# Tuning a minibinder against an FDX-ACB domain

The starting design is an 85-residue helical minibinder that lays its second and fourth helices against the strands and nearby loops of its target, the FDX-ACB domain of the phenylalanine–tRNA ligase beta subunit from Rhodospirillum rubrum.

Target sequence: SPFQPVARDFAFVVEAGVAGDAVIKAARGADKALITDVVIFDVYQGDRLEAGRKSLALSVTLQPTDHTLSDEEIEAVSARIVGAVTKLTGGSLR

Starting design: SEELRRLLREAEAYAEKAERGELSDDEAIRARRVLRRLAMAIFRAPGLSDEERRRIYRVIHVFESLVPALRNAARFLLRELEAAQ

The two are predicted to dock like this:
Amino acid sequence: SPFQPVARDFAFVVEAGVAGDAVIKAARGADKALITDVVIFDVYQGDRLEAGRKSLALSVTLQPTDHTLSDEEIEAVSARIVGAVTKLTGGSLR
Amino acid sequence: SEELRRLLREAEAYAEKAERGELSDDEAIRARRVLRRLAMAIFRAPGLSDEERRRIYRVIHVFESLVPALRNAARFLLRELEAAQ
Repeated sequence: SPFQPVARDFAFVVEAGVAGDAVIKAARGADKALITDVVIFDVYQGDRLEAGRKSLALSVTLQPTDHTLSDEEIEAVSARIVGAVTKLTGGSLR
Repeated sequence: SEELRRLLREAEAYAEKAERGELSDDEAIRARRVLRRLAMAIFRAPGLSDEERRRIYRVIHVFESLVPALRNAARFLLRELEAAQ
């Protein structure tokens, strides 16, 4: 693609038993055409969080195919990512 | 923490290169990792000194202003910094 990819980073708090793969799949499914990669780059469980919770930091790659994404478009897909993760895993944006 | 201080020094070194127009594409990739790790170190820290906070804000400003490839990582770092208050 001649259009620059955009990476957006998120941190979600989920119940400790939620699989990282479930979070990846939820985020990836938020926009199947635009999202080409989702990677967890940090996992935290410890005193900064309630017992039974963990934090997962994600990098989501957006790969446009026909135009450069505007800030408004990036924010809209970011909102869909947060919504999908929240709905499908019970997680919340940290 | 010692890891936070080390990561901050690394981020500052990349920011200085960016200010001189000397940050290569490969270095920007490495700097992105440093910014992400710094964000996670901030989240883990019990607190930040006023000096550390000021230095992190400066690093964020340099990357947001001068290095489009790092703008989103810098904004993520800012979110962690502001949540640490």

On the binder's helix 2, R36 and R44 form salt bridges with target D9 and D42, respectively, while M40 rests on target D42 and F43 nestles against target Y44, R48, L49 and R94. On helix 4, N72 meets target A7 and R8, F76 covers target D9, F10, A11 and F41, and R79 and E80 both hold target R94.

Every structure and effect on binding here comes from computation rather than experiment. Each round applies one or more swaps to the template, the best design so far. Swaps always name binder residues.

## Around target R8 and R48

Round 1 combines D25→E, R32→Q and R75→Q, and the variant is predicted to associate slightly more readily than the starting design. Binder positions 25 and 32 make no lasting target contact before or after. Q75 gains a hydrogen bond to target R8 that arginine lacked, and binder N72 shifts its hydrogen bond from target A7 to D9. A neutral amide plausibly suits the positive R8 better, though no swap is tested alone. All three carry forward.

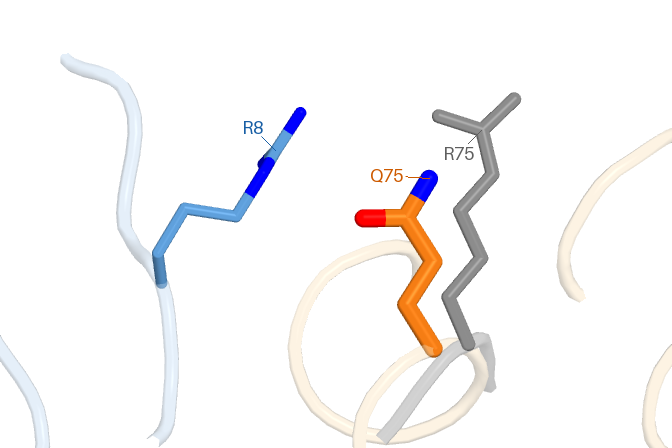
R75→Q beside target R8, with the old side chain gray, the new one orange and target residues blue. Here and below, any dashes link polar atoms that lie close in one sampled model; the text follows the consensus of the predictions, so the two can differ.

Round 2 tries P46→D and A73→Y, which our model suggests greatly hinder recognition of the target. In the binder's loop, D46 replaces packing against target R48 with a salt bridge. Binder Y73 presses on target D9, which alanine only grazed, while binder N72 loses its hold on target A7 and D9. The tyrosine may crowd its neighbor, but either swap could be responsible. The template stays.

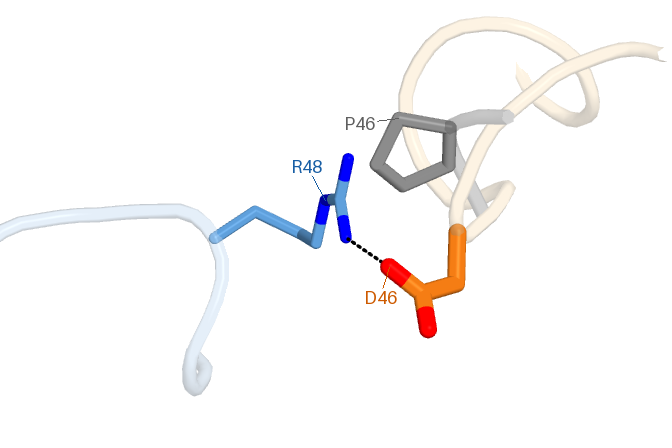
P46→D beside target R48.

## Across the strands and out to target R94

Round 3 pairs M40→F with N72→D, leaving the binder far less sticky in the prediction. In the template, M40 leans on target D42 and N72 hydrogen bonds to target D9. The variant has no reliable placement, so crowding by the ring and repulsion between aspartates are only guesses. Neither swap is kept.

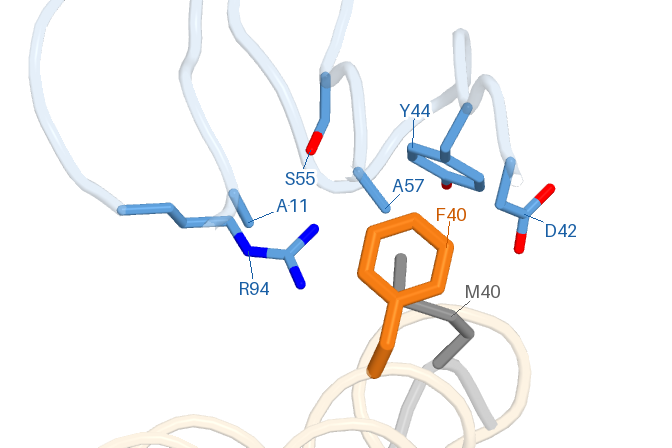
M40→F among target A11, D42, Y44, S55, A57 and R94.

Round 4 makes E80→Y alone, and predicted binding drops sharply. Tyrosine cannot reproduce glutamate's salt bridge with target R94, and the model finds no convincing way to seat the binder. Lost charge or added bulk could be to blame, and the swap is dropped.

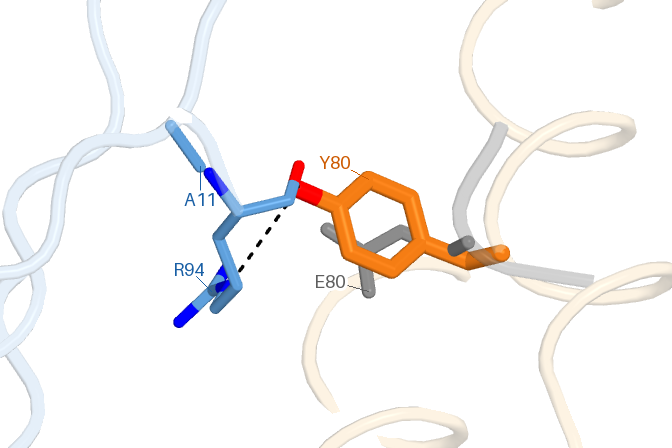
E80→Y with target A11 and R94.

Round 5 tests N72→H, and the variant is expected to associate about as readily as the template. Histidine still touches target A7 but gives up the packing and hydrogen bond with target D9, suggesting that those contacts are dispensable. The template keeps N72.

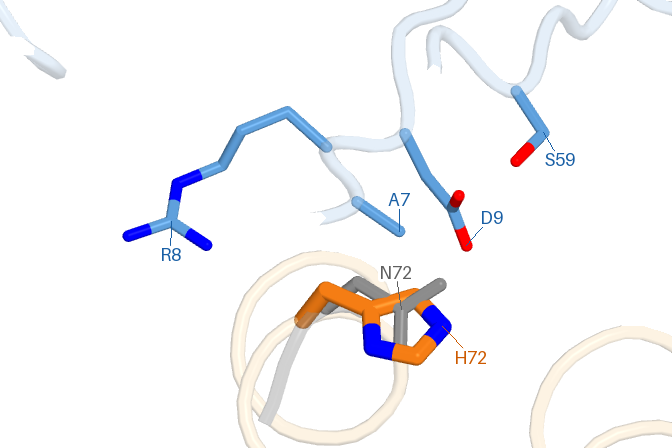
N72→H near target A7, R8, D9 and S59.

Round 6 brings R36→I, which our model suggests severely hinders recognition. Arginine pairs with target D9, lies against F41 and hydrogen bonds to S59. Short, nonpolar isoleucine can supply neither the charge nor the hydrogen bond, which probably explains why no dependable complex emerges. Binder R36 stays.

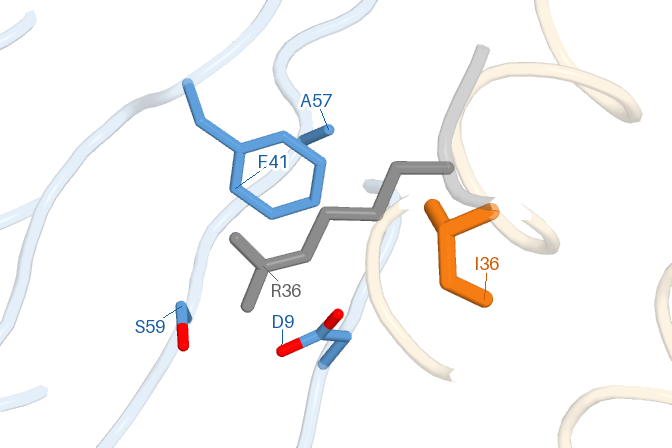
R36→I with target D9, F41, A57 and S59.

## The charged surface facing helix 4

Round 7 combines P46→E, N72→E and Q75→R, making the modelled binder less sticky. E46 touches target R48 as proline did. E72 leaves target A7 and D9 for a salt bridge with R8, and R75 exchanges a hydrogen bond to target R8 for a salt bridge with target D71. However, binder E72 also sits near that negative D71, so repulsion may offset the new pairings. The template stands.

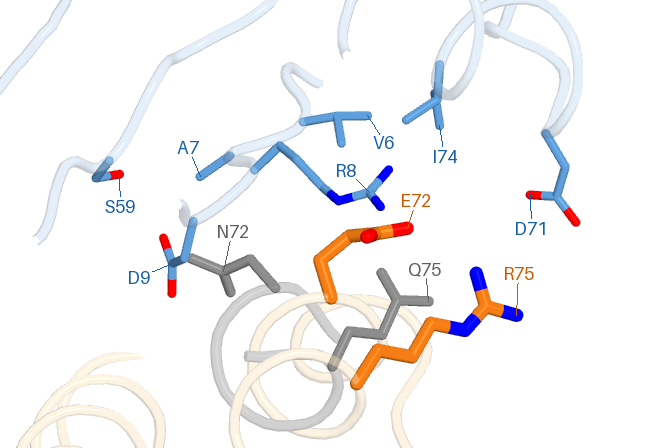
N72→E and Q75→R near target A7, R8, D9 and D71.

Round 8 makes R44→E, Q75→E and E80→L, and the computed change in binding is a large decrease. The swaps remove the side chains that pair with target D42 and R94 and alter the partner of target R8. Putting an acid opposite target D42 is a likely liability, but the structure is too uncertain to assign blame. All three are discarded.

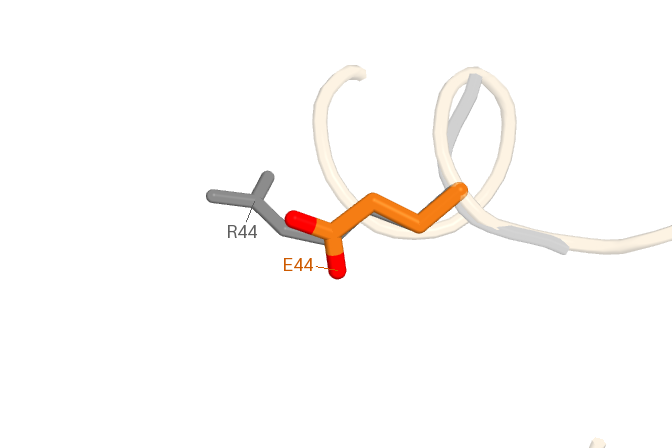
R44→E, with the old binder laid onto the new pose.

Round 9 pairs I42→V with A83→L, and the variant is predicted to associate more readily than the template. Binder position 42 goes from brushing target R48 to making no persistent contact. L83 reaches target R94, which alanine did not steadily touch. Leucine can lie along the hydrocarbon part of an arginine, a plausible source of the gain, although valine may contribute too. Both swaps enter the template.

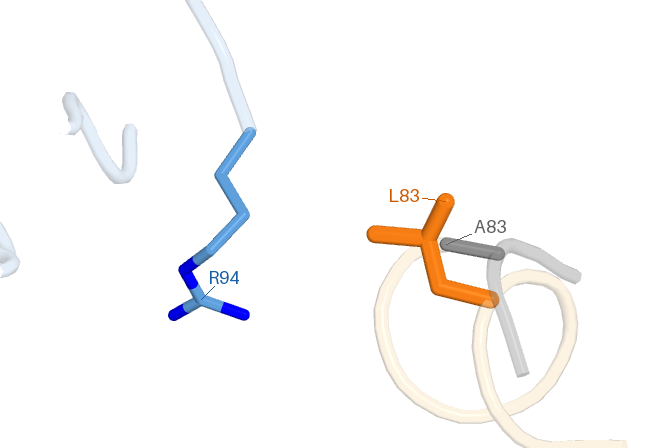
A83→L beside target R94.

## Target D9, D42 and R94

Round 10 tries R36→T, M40→H and N72→Y, and our model suggests that they badly hinder recognition. The old side chains engage target residues including D9, F41 and D42, while the new ones cannot be placed with confidence. Losing binder R36 may be enough, given round 6, but the other swaps could add to the damage. None is kept.

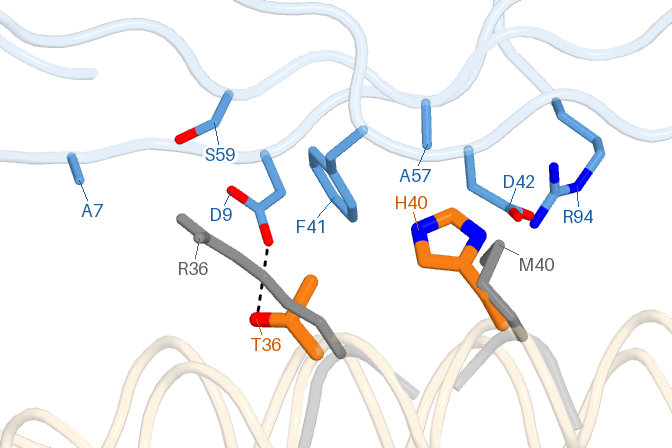
M40→H and R36→T near target D9, F41, D42 and S59.

Round 11 combines N72→E with E80→Q, leaving predicted stickiness about the same. E72 trades a hydrogen bond to target D9 for a salt bridge with R8. Q80 trades its salt bridge with target R94 for a hydrogen bond to that residue's backbone, and binder F43 loses touch with target Y44 and R48. Gains and losses may cancel, and the template is unchanged.

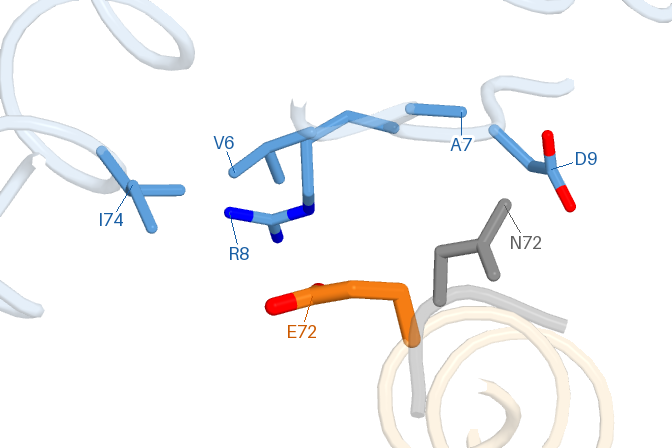
N72→E with target V6, A7, R8, D9 and I74.

Round 12 makes M40→Q, R71→A and N72→I, and computed binding falls steeply. Q40 keeps its contact with target D42, adds A57 and hydrogen bonds to R94. A71 escapes the like charge of target R8 but forfeits a salt bridge with target D71, and I72 cannot hydrogen bond to target D9. Binder F76 also slips off target A11 and F41. These losses seem to outweigh the additions, and the swaps are dropped.

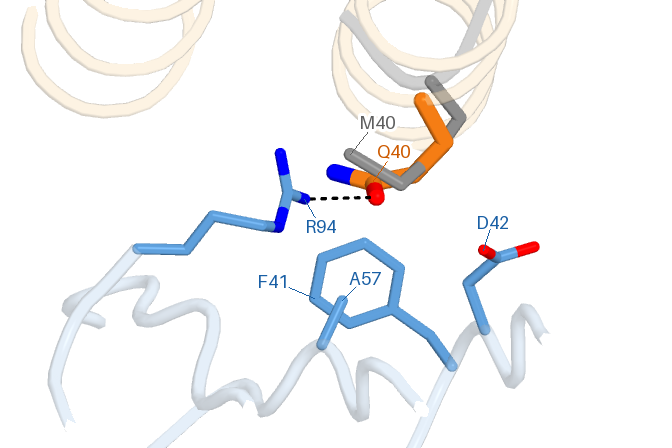
M40→Q among target F41, D42, A57 and R94.

Round 13 isolates E80→Q, and the variant is predicted to associate slightly more readily than the template. A hydrogen bond to the backbone of target R94 again replaces the salt bridge, while binder M40 gains target A57 and binder F43 loses target R48. Position 80 apparently needs no charge, so tyrosine's problem in round 4 is more likely size or shape. Q80 carries forward.

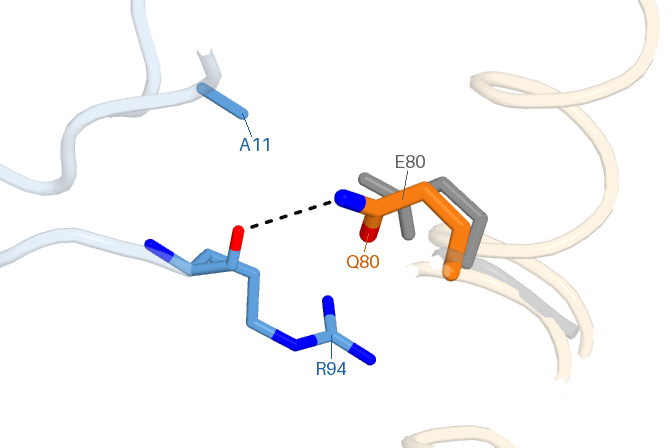
E80→Q with target A11 and R94.

## The patch around target Y44, L49 and R94

Round 14 combines F43→L, A45→V and L83→A, which our model suggests hinder recognition. In the template, F43 touches target Y44, L49, S55 and R94, whereas leucine reaches only Y44 and R94. Binder position 45 still just skims target R48, and A83 stays against target R94 with less surface to offer. Thinner packing is a reasonable explanation. The template holds.

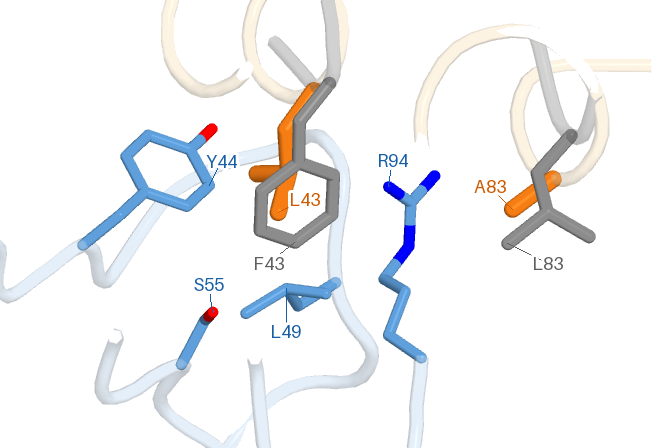
F43→L and L83→A with target Y44, L49, S55 and R94.

Round 15 repeats only F43→L and A45→V, and the binder is again predicted to be less sticky. L43 still misses target L49 and S55, although V45 now makes a backbone hydrogen bond to target R48. The loss persists with binder L83 intact, which points toward the missing ring without clearing valine. Neither swap is kept.

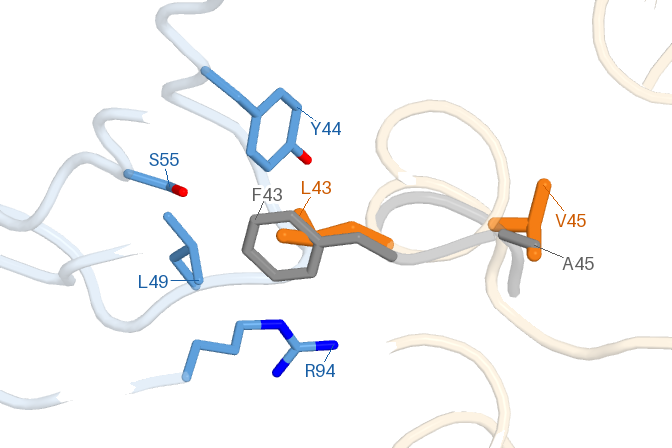
F43→L and A45→V with target Y44, L49, S55 and R94.

Round 16 makes F43→W, R44→N and N72→Y, for a large decrease in computed binding. Tryptophan retains much of phenylalanine's packing and adds target R48. N44 still touches target Y44 but lacks the salt bridge with D42, while Y72 leaves target A7 for V6, D71 and I74, keeping R8. The lost charge pair may matter more than the added contacts. All three swaps are set aside.

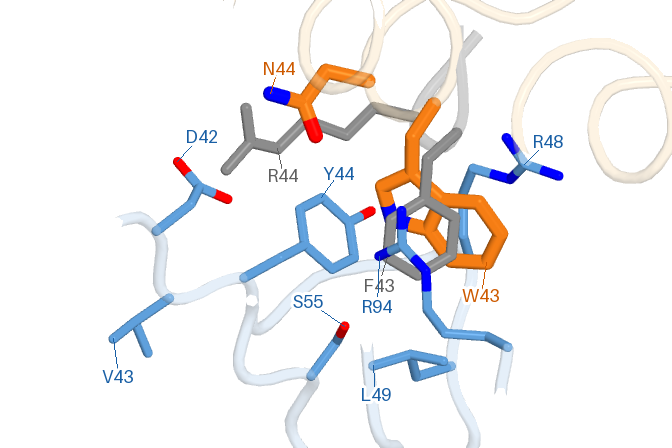
F43→W and R44→N near target D42, Y44, R48, L49 and R94.

Round 17 tries M40→H, F43→Q and R44→D, and the variant is expected to associate far less readily than the template. The new residues form hydrogen bonds with target D42, Y44 and R94. Yet Q43 gives up target L49 and S55, H40 loses target A57, and D44 cannot pair with the negative target D42. Hydrogen bonds appear to be poor substitutes for this packing and charge, and the template stays.

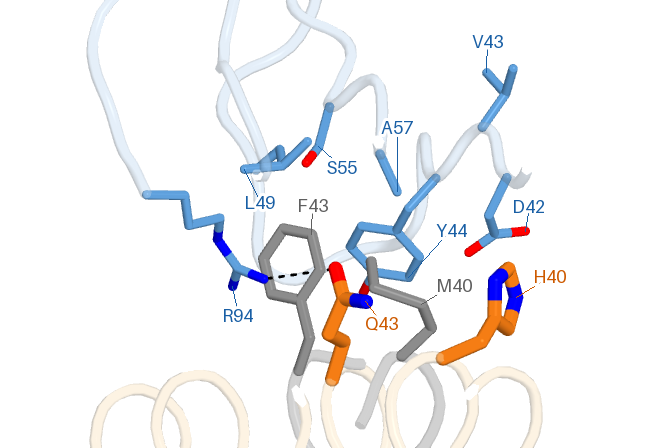
F43→Q and M40→H near target D42, Y44, L49, A57 and R94.

Round 18 pairs F43→Y with Q85→Y, and our model suggests weaker recognition. Binder position 85 has no stable target contact either way. Y43 hydrogen bonds to target S55 and stays on R94, but loses Y44 and L49, perhaps because accommodating the hydroxyl shifts the ring. Both swaps are dropped.

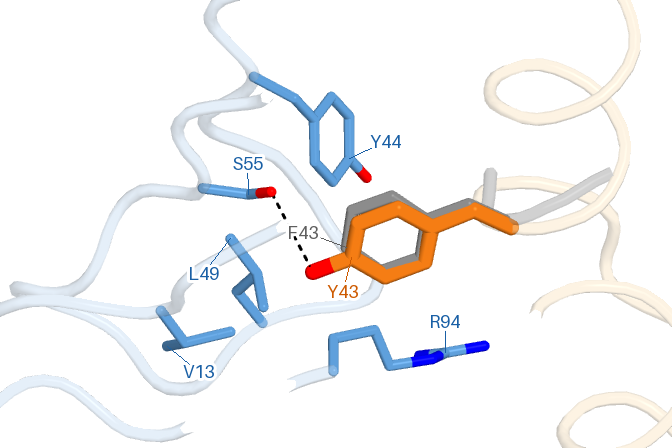
F43→Y among target V13, Y44, L49, S55 and R94.

Round 19 combines R79→Y and L83→W, leaving the modelled binder about as sticky as before. Y79 keeps the packing against target L93 and R94 but loses arginine's hydrogen bond to the R94 backbone. W83 rests on target R94 as leucine does. This end of helix 4 seems to tolerate large rings without a net benefit, so neither is adopted.

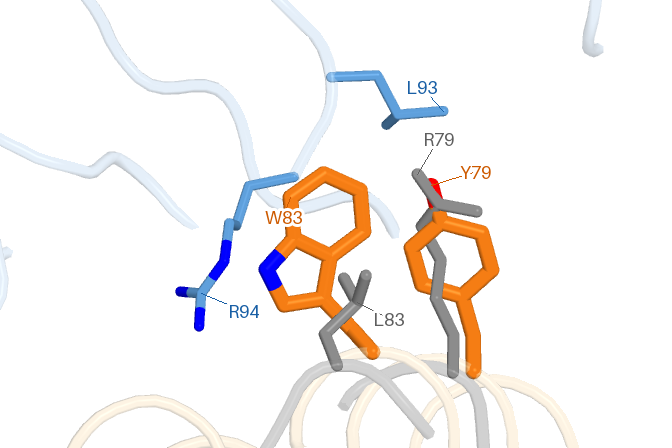
R79→Y and L83→W beside target L93 and R94.

## The whole interface

The best design is the template from round 13, carrying D25→E, R32→Q, I42→V, R75→Q, E80→Q and A83→L. It is predicted to bind far better than the starting design, and its interface is modelled with confidence.

Final design: SEELRRLLREAEAYAEKAERGELSEDEAIRAQRVLRRLAMAVFRAPGLSDEERRRIYRVIHVFESLVPALRNAAQFLLRQLELAQ

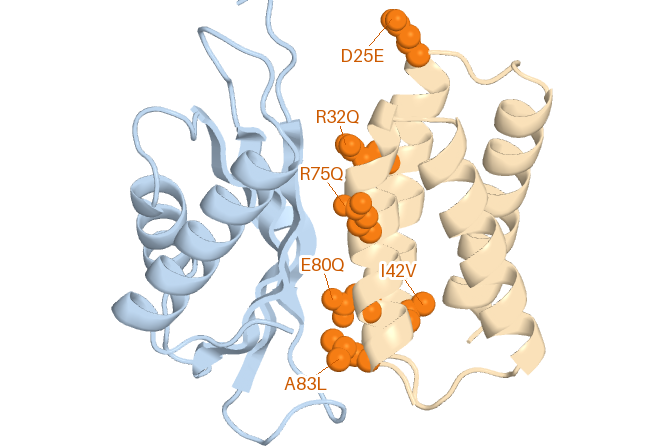
The final complex, with the target pale blue, the binder pale orange and side chains that differ from the start as orange spheres.

On helix 2, the predictions favor arginines at binder positions 36 and 44, facing target D9 and D42, with flexible methionine at 40 and phenylalanine at 43 against the target's Y44 and L49. The case for R36 rests on a lone swap, while the others are inferred from combinations.

On helix 4, binder F76 supplies broad packing, though it is never varied. The predictions favor glutamine at 80 and, with less direct support, glutamine at 75 near target R8 and a sizable nonpolar residue at 83 against target R94. Binder position 72 accepts asparagine or histidine, and 79 appears to suit a side chain that can lie along target L93 and R94.

The modelled results argue against removing the helix 2 arginines, putting tyrosine at 80, or trading away the fit of the ring at 43. On this surface, extra hydrogen bonds and salt bridges do not reliably improve predicted binding when they come at the expense of existing contacts.